The target was a peroxiredoxin from Saccharibacter sp. 17.LH.SD, or possibly one domain of it: MMASSPLFLTLADASWQRAHYGFVLATSALSLGRPTLLFAGGYSVHVFSHTMQGLEGALATEELLRKNVPSLHDLREAFFALDGRAIACETGMKMAGLTPQELVEGVRSGGMIRFLTEVEDHPILAL

The starting binder was a nanobody, numbered here sequentially rather than by an antibody scheme: QVQLVESGGGSVQAGGSLRLSCAASGRTFSKFSMAWFRQAPGKERENVAVIAPSVDITYYAESVKGRFTISRDNAKNTVYLQMNSLKPEDTAVYYCAAARPGRRSVRTEGGMDYWGQGTQVTVSS

The site centred on a target helix running from Asp74 to Leu82, with Asp83 just beyond it and the helical residues Thr27 and Ser31 nearby. The binder's CDR2 loop lay against Thr27, Ser31 and Ala78, while CDR3 met Phe80 through Asp83. All structures and binding effects here are computed predictions and may be mistaken. Each candidate was made from and compared with the reference, the best design up to that point.

## Candidate 1: Arg107Phe

In CDR3, Arg107 packed against target Leu82 and formed a salt bridge with target Asp83. Replacing it with phenylalanine ranked far worse, and no reliable binding pose emerged. An aromatic ring can cover a leucine but cannot pair with a carboxylate, so the lost charge probably mattered.

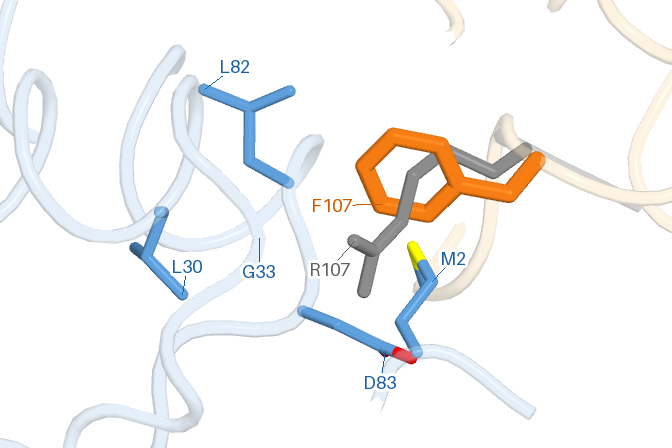
Arg107Phe near target Leu82 and Asp83, with the old side chain gray, the new one orange and target residues blue. Here and below, any dashes link polar atoms that lie close in one sampled model; only those that persist from model to model count as bonds in the text.

## Candidate 2: Ile57Glu/Tyr59Gly

These CDR2 edits replaced Ile57, which rested on target Thr27 and Ala78, and Tyr59, which grazed target Leu30, Ser31, Gly33 and Leu82. The pair ranked far worse and could not be placed with confidence. A charge against a largely nonpolar patch or the removal of a ring could each have been responsible.

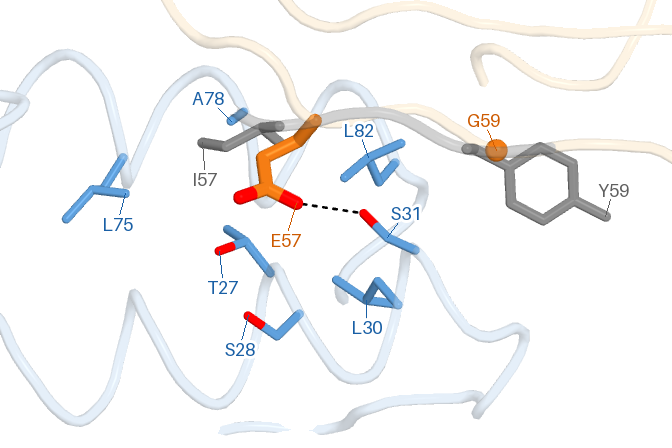
Ile57Glu/Tyr59Gly beside target Thr27, Leu30, Ser31, Ala78 and Leu82.

## Candidate 3: Ser33Asp

Binder Ser33, in CDR1, made only glancing contact with target Ala81. With aspartate there, the design ranked far worse and lacked a dependable pose. A carboxylate beside alanine may have given up water without finding a partner.

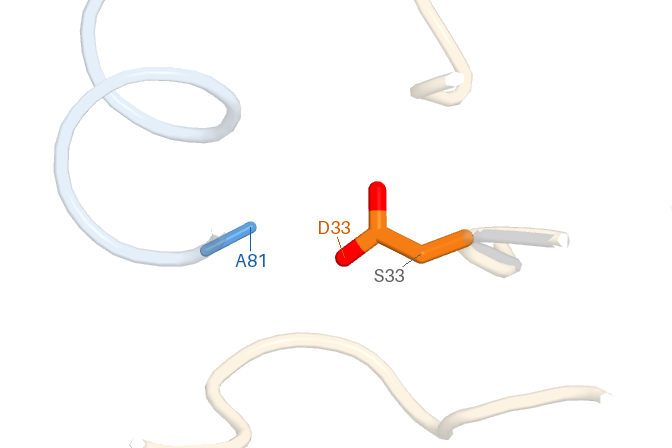
Ser33Asp, overlaid on the earlier pose, near target Ala81.

## Candidate 4: Arg104Tyr/Ser105Ile/Val106Ala

In CDR3, Arg104 packed on target Phe80, Ser105 hydrogen-bonded to target Asp83, and Val106 met target Ala81 through packing and a backbone hydrogen bond. The triple edit ranked far worse, leaving the pose uncertain. Isoleucine lacks serine's hydroxyl and alanine offers less surface than valine, but no single edit could be blamed.

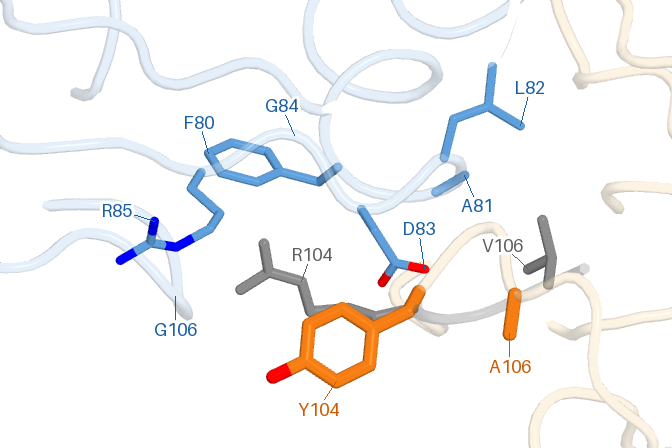
Arg104Tyr and Val106Ala, overlaid on the earlier pose, near target Phe80, Ala81 and Asp83.

## Candidate 5: Arg103Val

Arg103, also in CDR3, only brushed target Ala81. The valine version ranked worse. Yet Val103 packed against target Phe80, Glu105 and Gly106, and binder Val50 gained contact with target Leu82. These added contacts did not explain the decline.

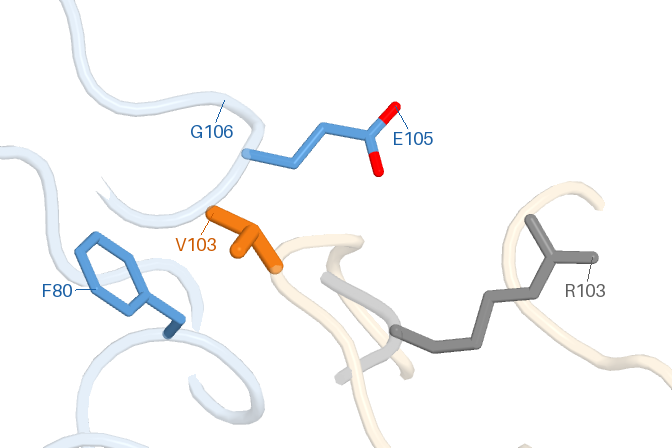
Arg103Val by target Phe80, Glu105 and Gly106, with the old binder overlaid on the new pose.

## Candidate 6: Ala52Ile

The small CDR2 residue Ala52 sat on target Ala78. Isoleucine ranked far better, and this candidate became the reference. Ile52 kept that contact and reached target Leu82, while binder Val55 settled on target Asp74 and binder Ser105 gained a backbone hydrogen bond with target Phe80. The larger side chain probably filled a nonpolar gap beside the helix.

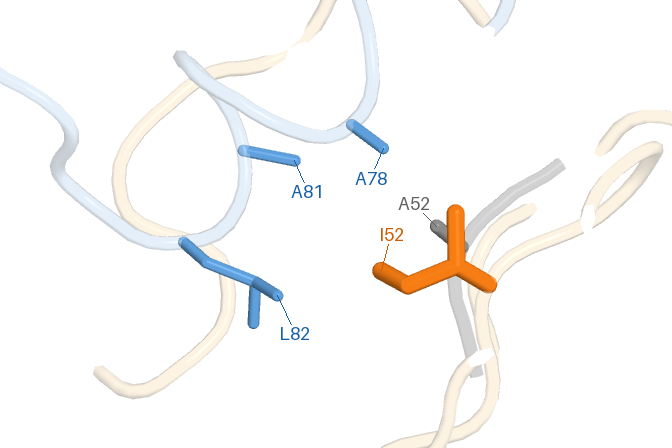
Ala52Ile against target Ala78, Ala81 and Leu82.

## Candidate 7: Arg103His/Val106Tyr

Binder Arg103 still only brushed target Ala81, on which binder Val106 packed and made its backbone bond. Together the edits ranked better, and both were carried forward. His103 hydrogen-bonded to target Arg76 and packed on it and on target Phe80 and Val104. Tyr106 retained the Ala81 contacts and added packing and a hydrogen bond with target Glu77. Rings bearing polar groups seemed to suit this mixed surface, although their contributions were not separated.

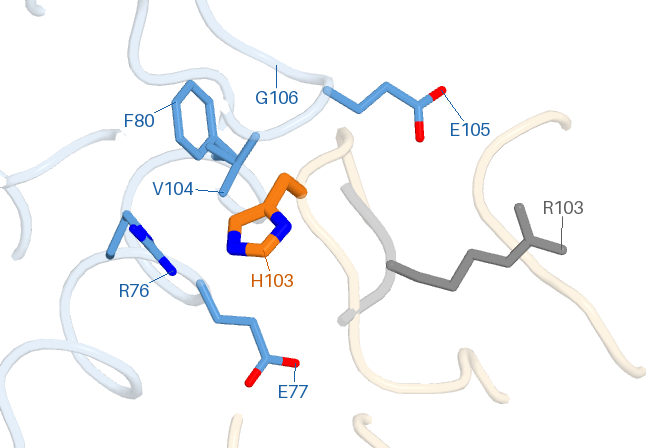
Arg103His among target Arg76, Phe80 and Val104, with the old binder overlaid on the new pose.

## Candidate 8: Ser54Asn/Asp56Pro/Thr108Tyr

Ser54 in CDR2 lay against target Asp74, whereas Asp56 in CDR2 and Thr108 in CDR3 had no lasting target contact. This combination ranked far worse. Asn54 stayed on target Asp74, Pro56 grazed target Pro70, and Tyr108 packed on and hydrogen-bonded to target Asp83. However, binder Arg107 lost its salt bridge and binder Val55 left target Ala78. Proline restricts the backbone and may have distorted CDR2.

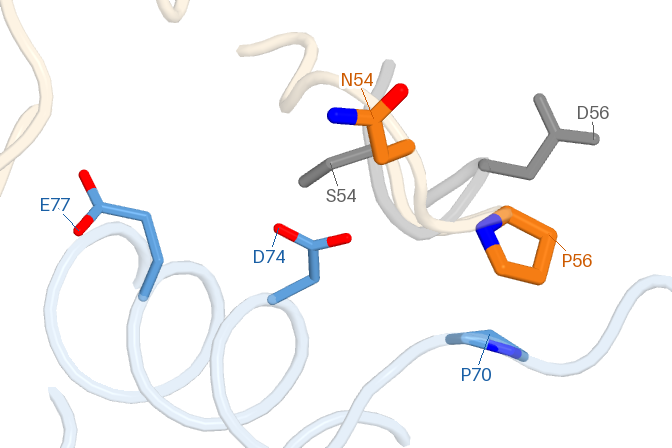
Ser54Asn and Asp56Pro near target Pro70, Asp74 and Glu77.

## Candidate 9: Ser54Asn/Thr108Tyr

The same edits to Ser54, on target Asp74, and to the uncontacted Thr108 were made with Asp56 intact. They ranked worse, a smaller drop that implicated the proline in the previous result. Tyr108 again bonded to target Asp83, but Asn54 only skimmed target Pro70 and Asp74, and binder Val55 lost target Leu75 and Ala78. The bulkier asparagine may have unseated the loop.

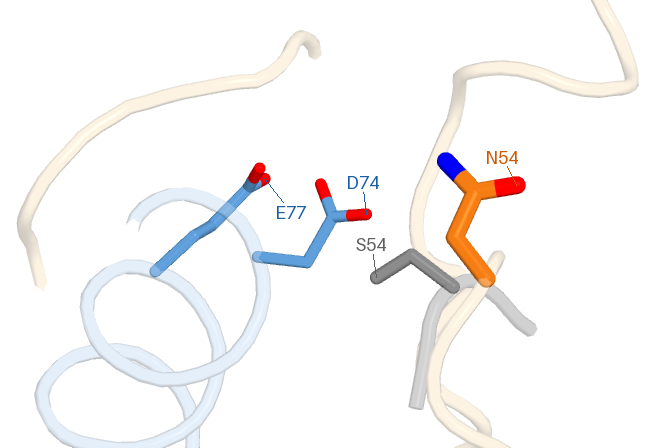
Ser54Asn beside target Asp74 and Glu77.

## Candidate 10: Ser105Leu/Tyr106Phe/Arg107Tyr

Binder Ser105 and Arg107 held target Asp83 by a hydrogen bond and a salt bridge, while binder Tyr106 bonded to target Glu77. The edited design ranked far worse, with no trustworthy pose. Removing two hydroxyls and a positive charge probably left these acidic residues short of partners.

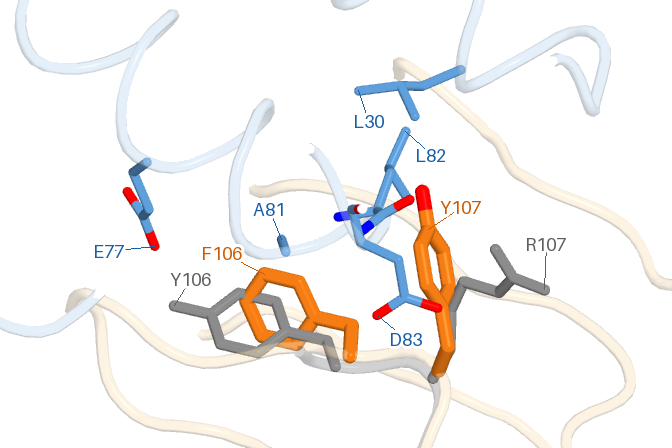
Arg107Tyr and Tyr106Phe, overlaid on the earlier pose, near target Glu77, Leu82 and Asp83.

## Candidate 11: Ile57Leu

In the reference, binder Ile57 lay only loosely against target Thr27, Ser31 and Leu82. Leucine ranked about the same and was not adopted. It packed on target Thr27 and Ser31, and the backbone of binder Thr58 regained a hydrogen bond to that serine. Either nonpolar isomer apparently served.

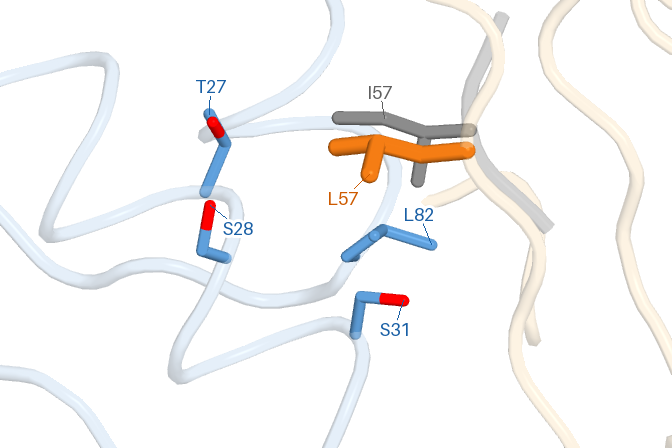
Ile57Leu near target Thr27, Ser31 and Leu82.

## Candidate 12: Ile57Leu/Thr108Tyr

Here the loosely packed Ile57 was edited along with Thr108, which made no stable contact. The ranking was essentially unchanged, so the reference stood. Leu57 packed as before and Tyr108 bonded to target Asp83, while binder Tyr106 lost its packing on target Glu77. Tyr108 thus looked tolerable, pointing to Asn54 as the likelier liability in candidate 9.

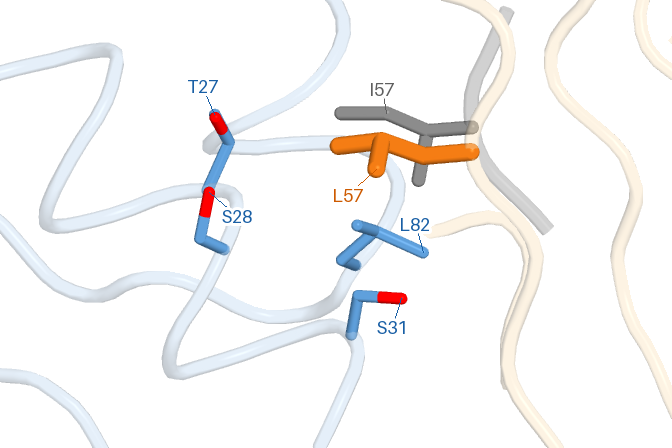
Ile57Leu beside target Thr27, Ser28, Ser31 and Leu82.

## Candidate 13: Ser54Asn/Tyr106Phe

Binder Ser54 packed on target Asp74, and binder Tyr106 engaged target Glu77 and Ala81. Editing both ranked far worse. Asn54 remained on Asp74, but binder Val55 again left target Ala78. Phe106 kept the Ala81 contacts and lost those with Glu77. The missing hydroxyl probably added to the cost suspected for asparagine.

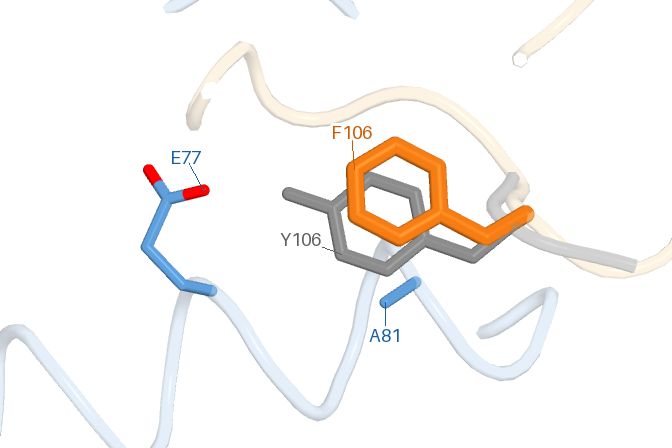
Tyr106Phe by target Glu77 and Ala81.

## Candidate 14: Pro53Ala/Ile57Leu/Thr108Tyr

Neither Pro53 in CDR2 nor Thr108 consistently touched the target, and Ile57 did so only lightly. This candidate ranked better, and all three edits entered the reference. Leu57 packed on target Thr27 and Leu82, and Tyr108 bonded to target Asp83. Binder Ser54 gained a hydrogen bond to target Glu77, and His103 a backbone bond with target Gly106.

Only Pro53Ala distinguished this design from candidate 12, so it appeared to supply the gain in this setting. Ala53 made no steady contact itself and may have let the loop seat more comfortably.

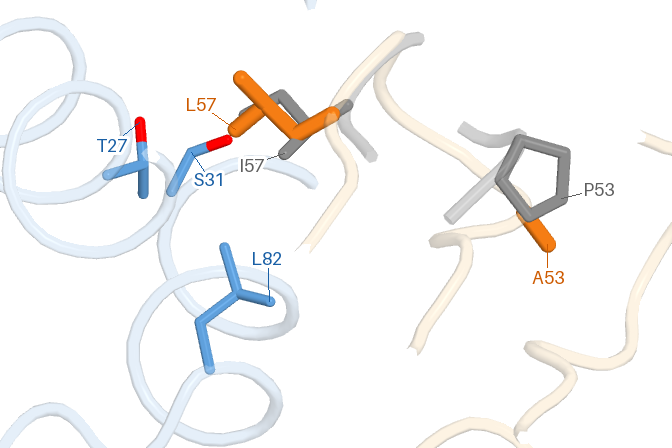
Ile57Leu and Pro53Ala, with target Thr27, Ser31 and Leu82.

## Candidate 15: Gly102Arg/His103Arg

In CDR3, Gly102 grazed target Glu77, while His103 engaged target Arg76, Phe80, Val104 and Gly106. Two arginines ranked far worse. Arg102 formed no salt bridge with Glu77, and Arg103 kept none of the histidine's contacts. Repulsion from target Arg76 or the loss of glycine's flexibility may have contributed.

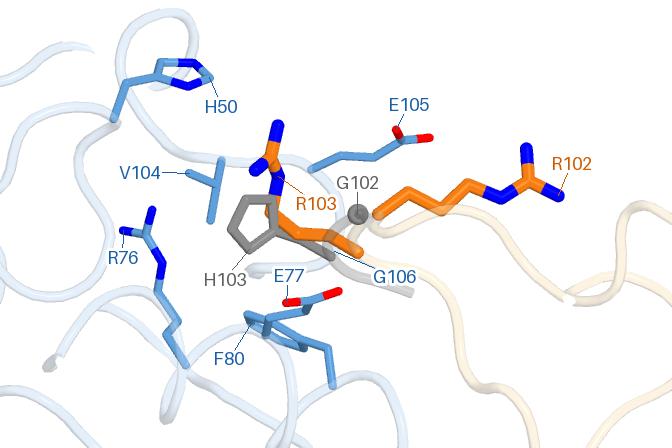
His103Arg and Gly102Arg near target Arg76, Glu77 and Phe80.

## Candidate 16: Val50Phe/Ile52Tyr/Ser54Lys

In CDR2, Val50 brushed target Leu82, Ile52 packed on target Ala78 and Leu82, and Ser54 met target Asp74 and Glu77. These larger replacements ranked far worse. Phe50 packed on target Ala81 and Leu82, Tyr52 traded Leu82 for Ala81, and Lys54 lost the Glu77 bond without gaining a salt bridge. Binder Leu57, Thr58 and Lys65 lost contacts with target Thr27, Ser31 and Leu32, suggesting that the combined bulk displaced the loop.

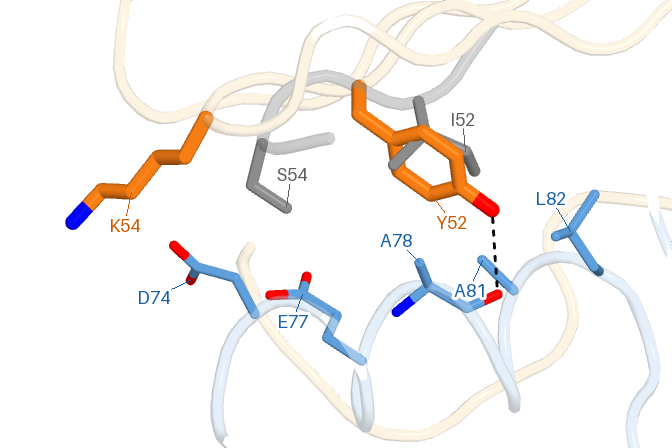
Ile52Tyr and Ser54Lys along target Asp74, Glu77, Ala78, Ala81 and Leu82.

## What the predictions favor

Candidate 14 was the best overall. It carried Ala52Ile/Pro53Ala/Ile57Leu/Arg103His/Val106Tyr/Thr108Tyr, ranked far better than the start, and had a confidently predicted interface.

Its sequence was: QVQLVESGGGSVQAGGSLRLSCAASGRTFSKFSMAWFRQAPGKERENVAVIIASVDLTYYAESVKGRFTISRDNAKNTVYLQMNSLKPEDTAVYYCAAARPGHRSYRYEGGMDYWGQGTQVTVSS

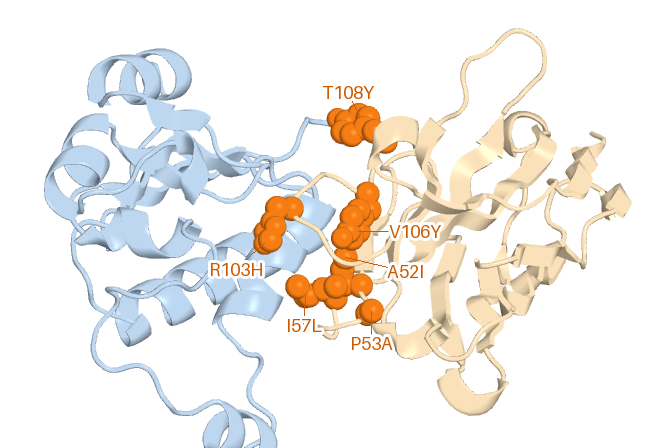
The final complex, with the target pale blue, the binder pale orange and side chains differing from the start as orange spheres.

In CDR2, the predictions favored medium-sized nonpolar side chains: isoleucine at binder position 52 over target Ala78 and Leu82, and leucine or isoleucine at 57 by target Thr27. Small residues suited the turn, with alanine at 53 and serine at 54 beside target Asp74 and Glu77.

In CDR3, they favored polar partners for the target's charges: binder His103 for target Arg76, Tyr106 for target Glu77, and Ser105 and Arg107 for target Asp83. Backbone bonds to target Phe80 and Ala81 accompanied these, while binder Tyr108 was tolerated without a clear benefit of its own.

The changes to avoid, several tested only in combination, were acidic residues at binder positions 33 and 57, valine at 103, arginines at 102 and 103, proline at 56, extra bulk across 50, 52 and 54, and removal of the groups that paired with target Glu77 and Asp83.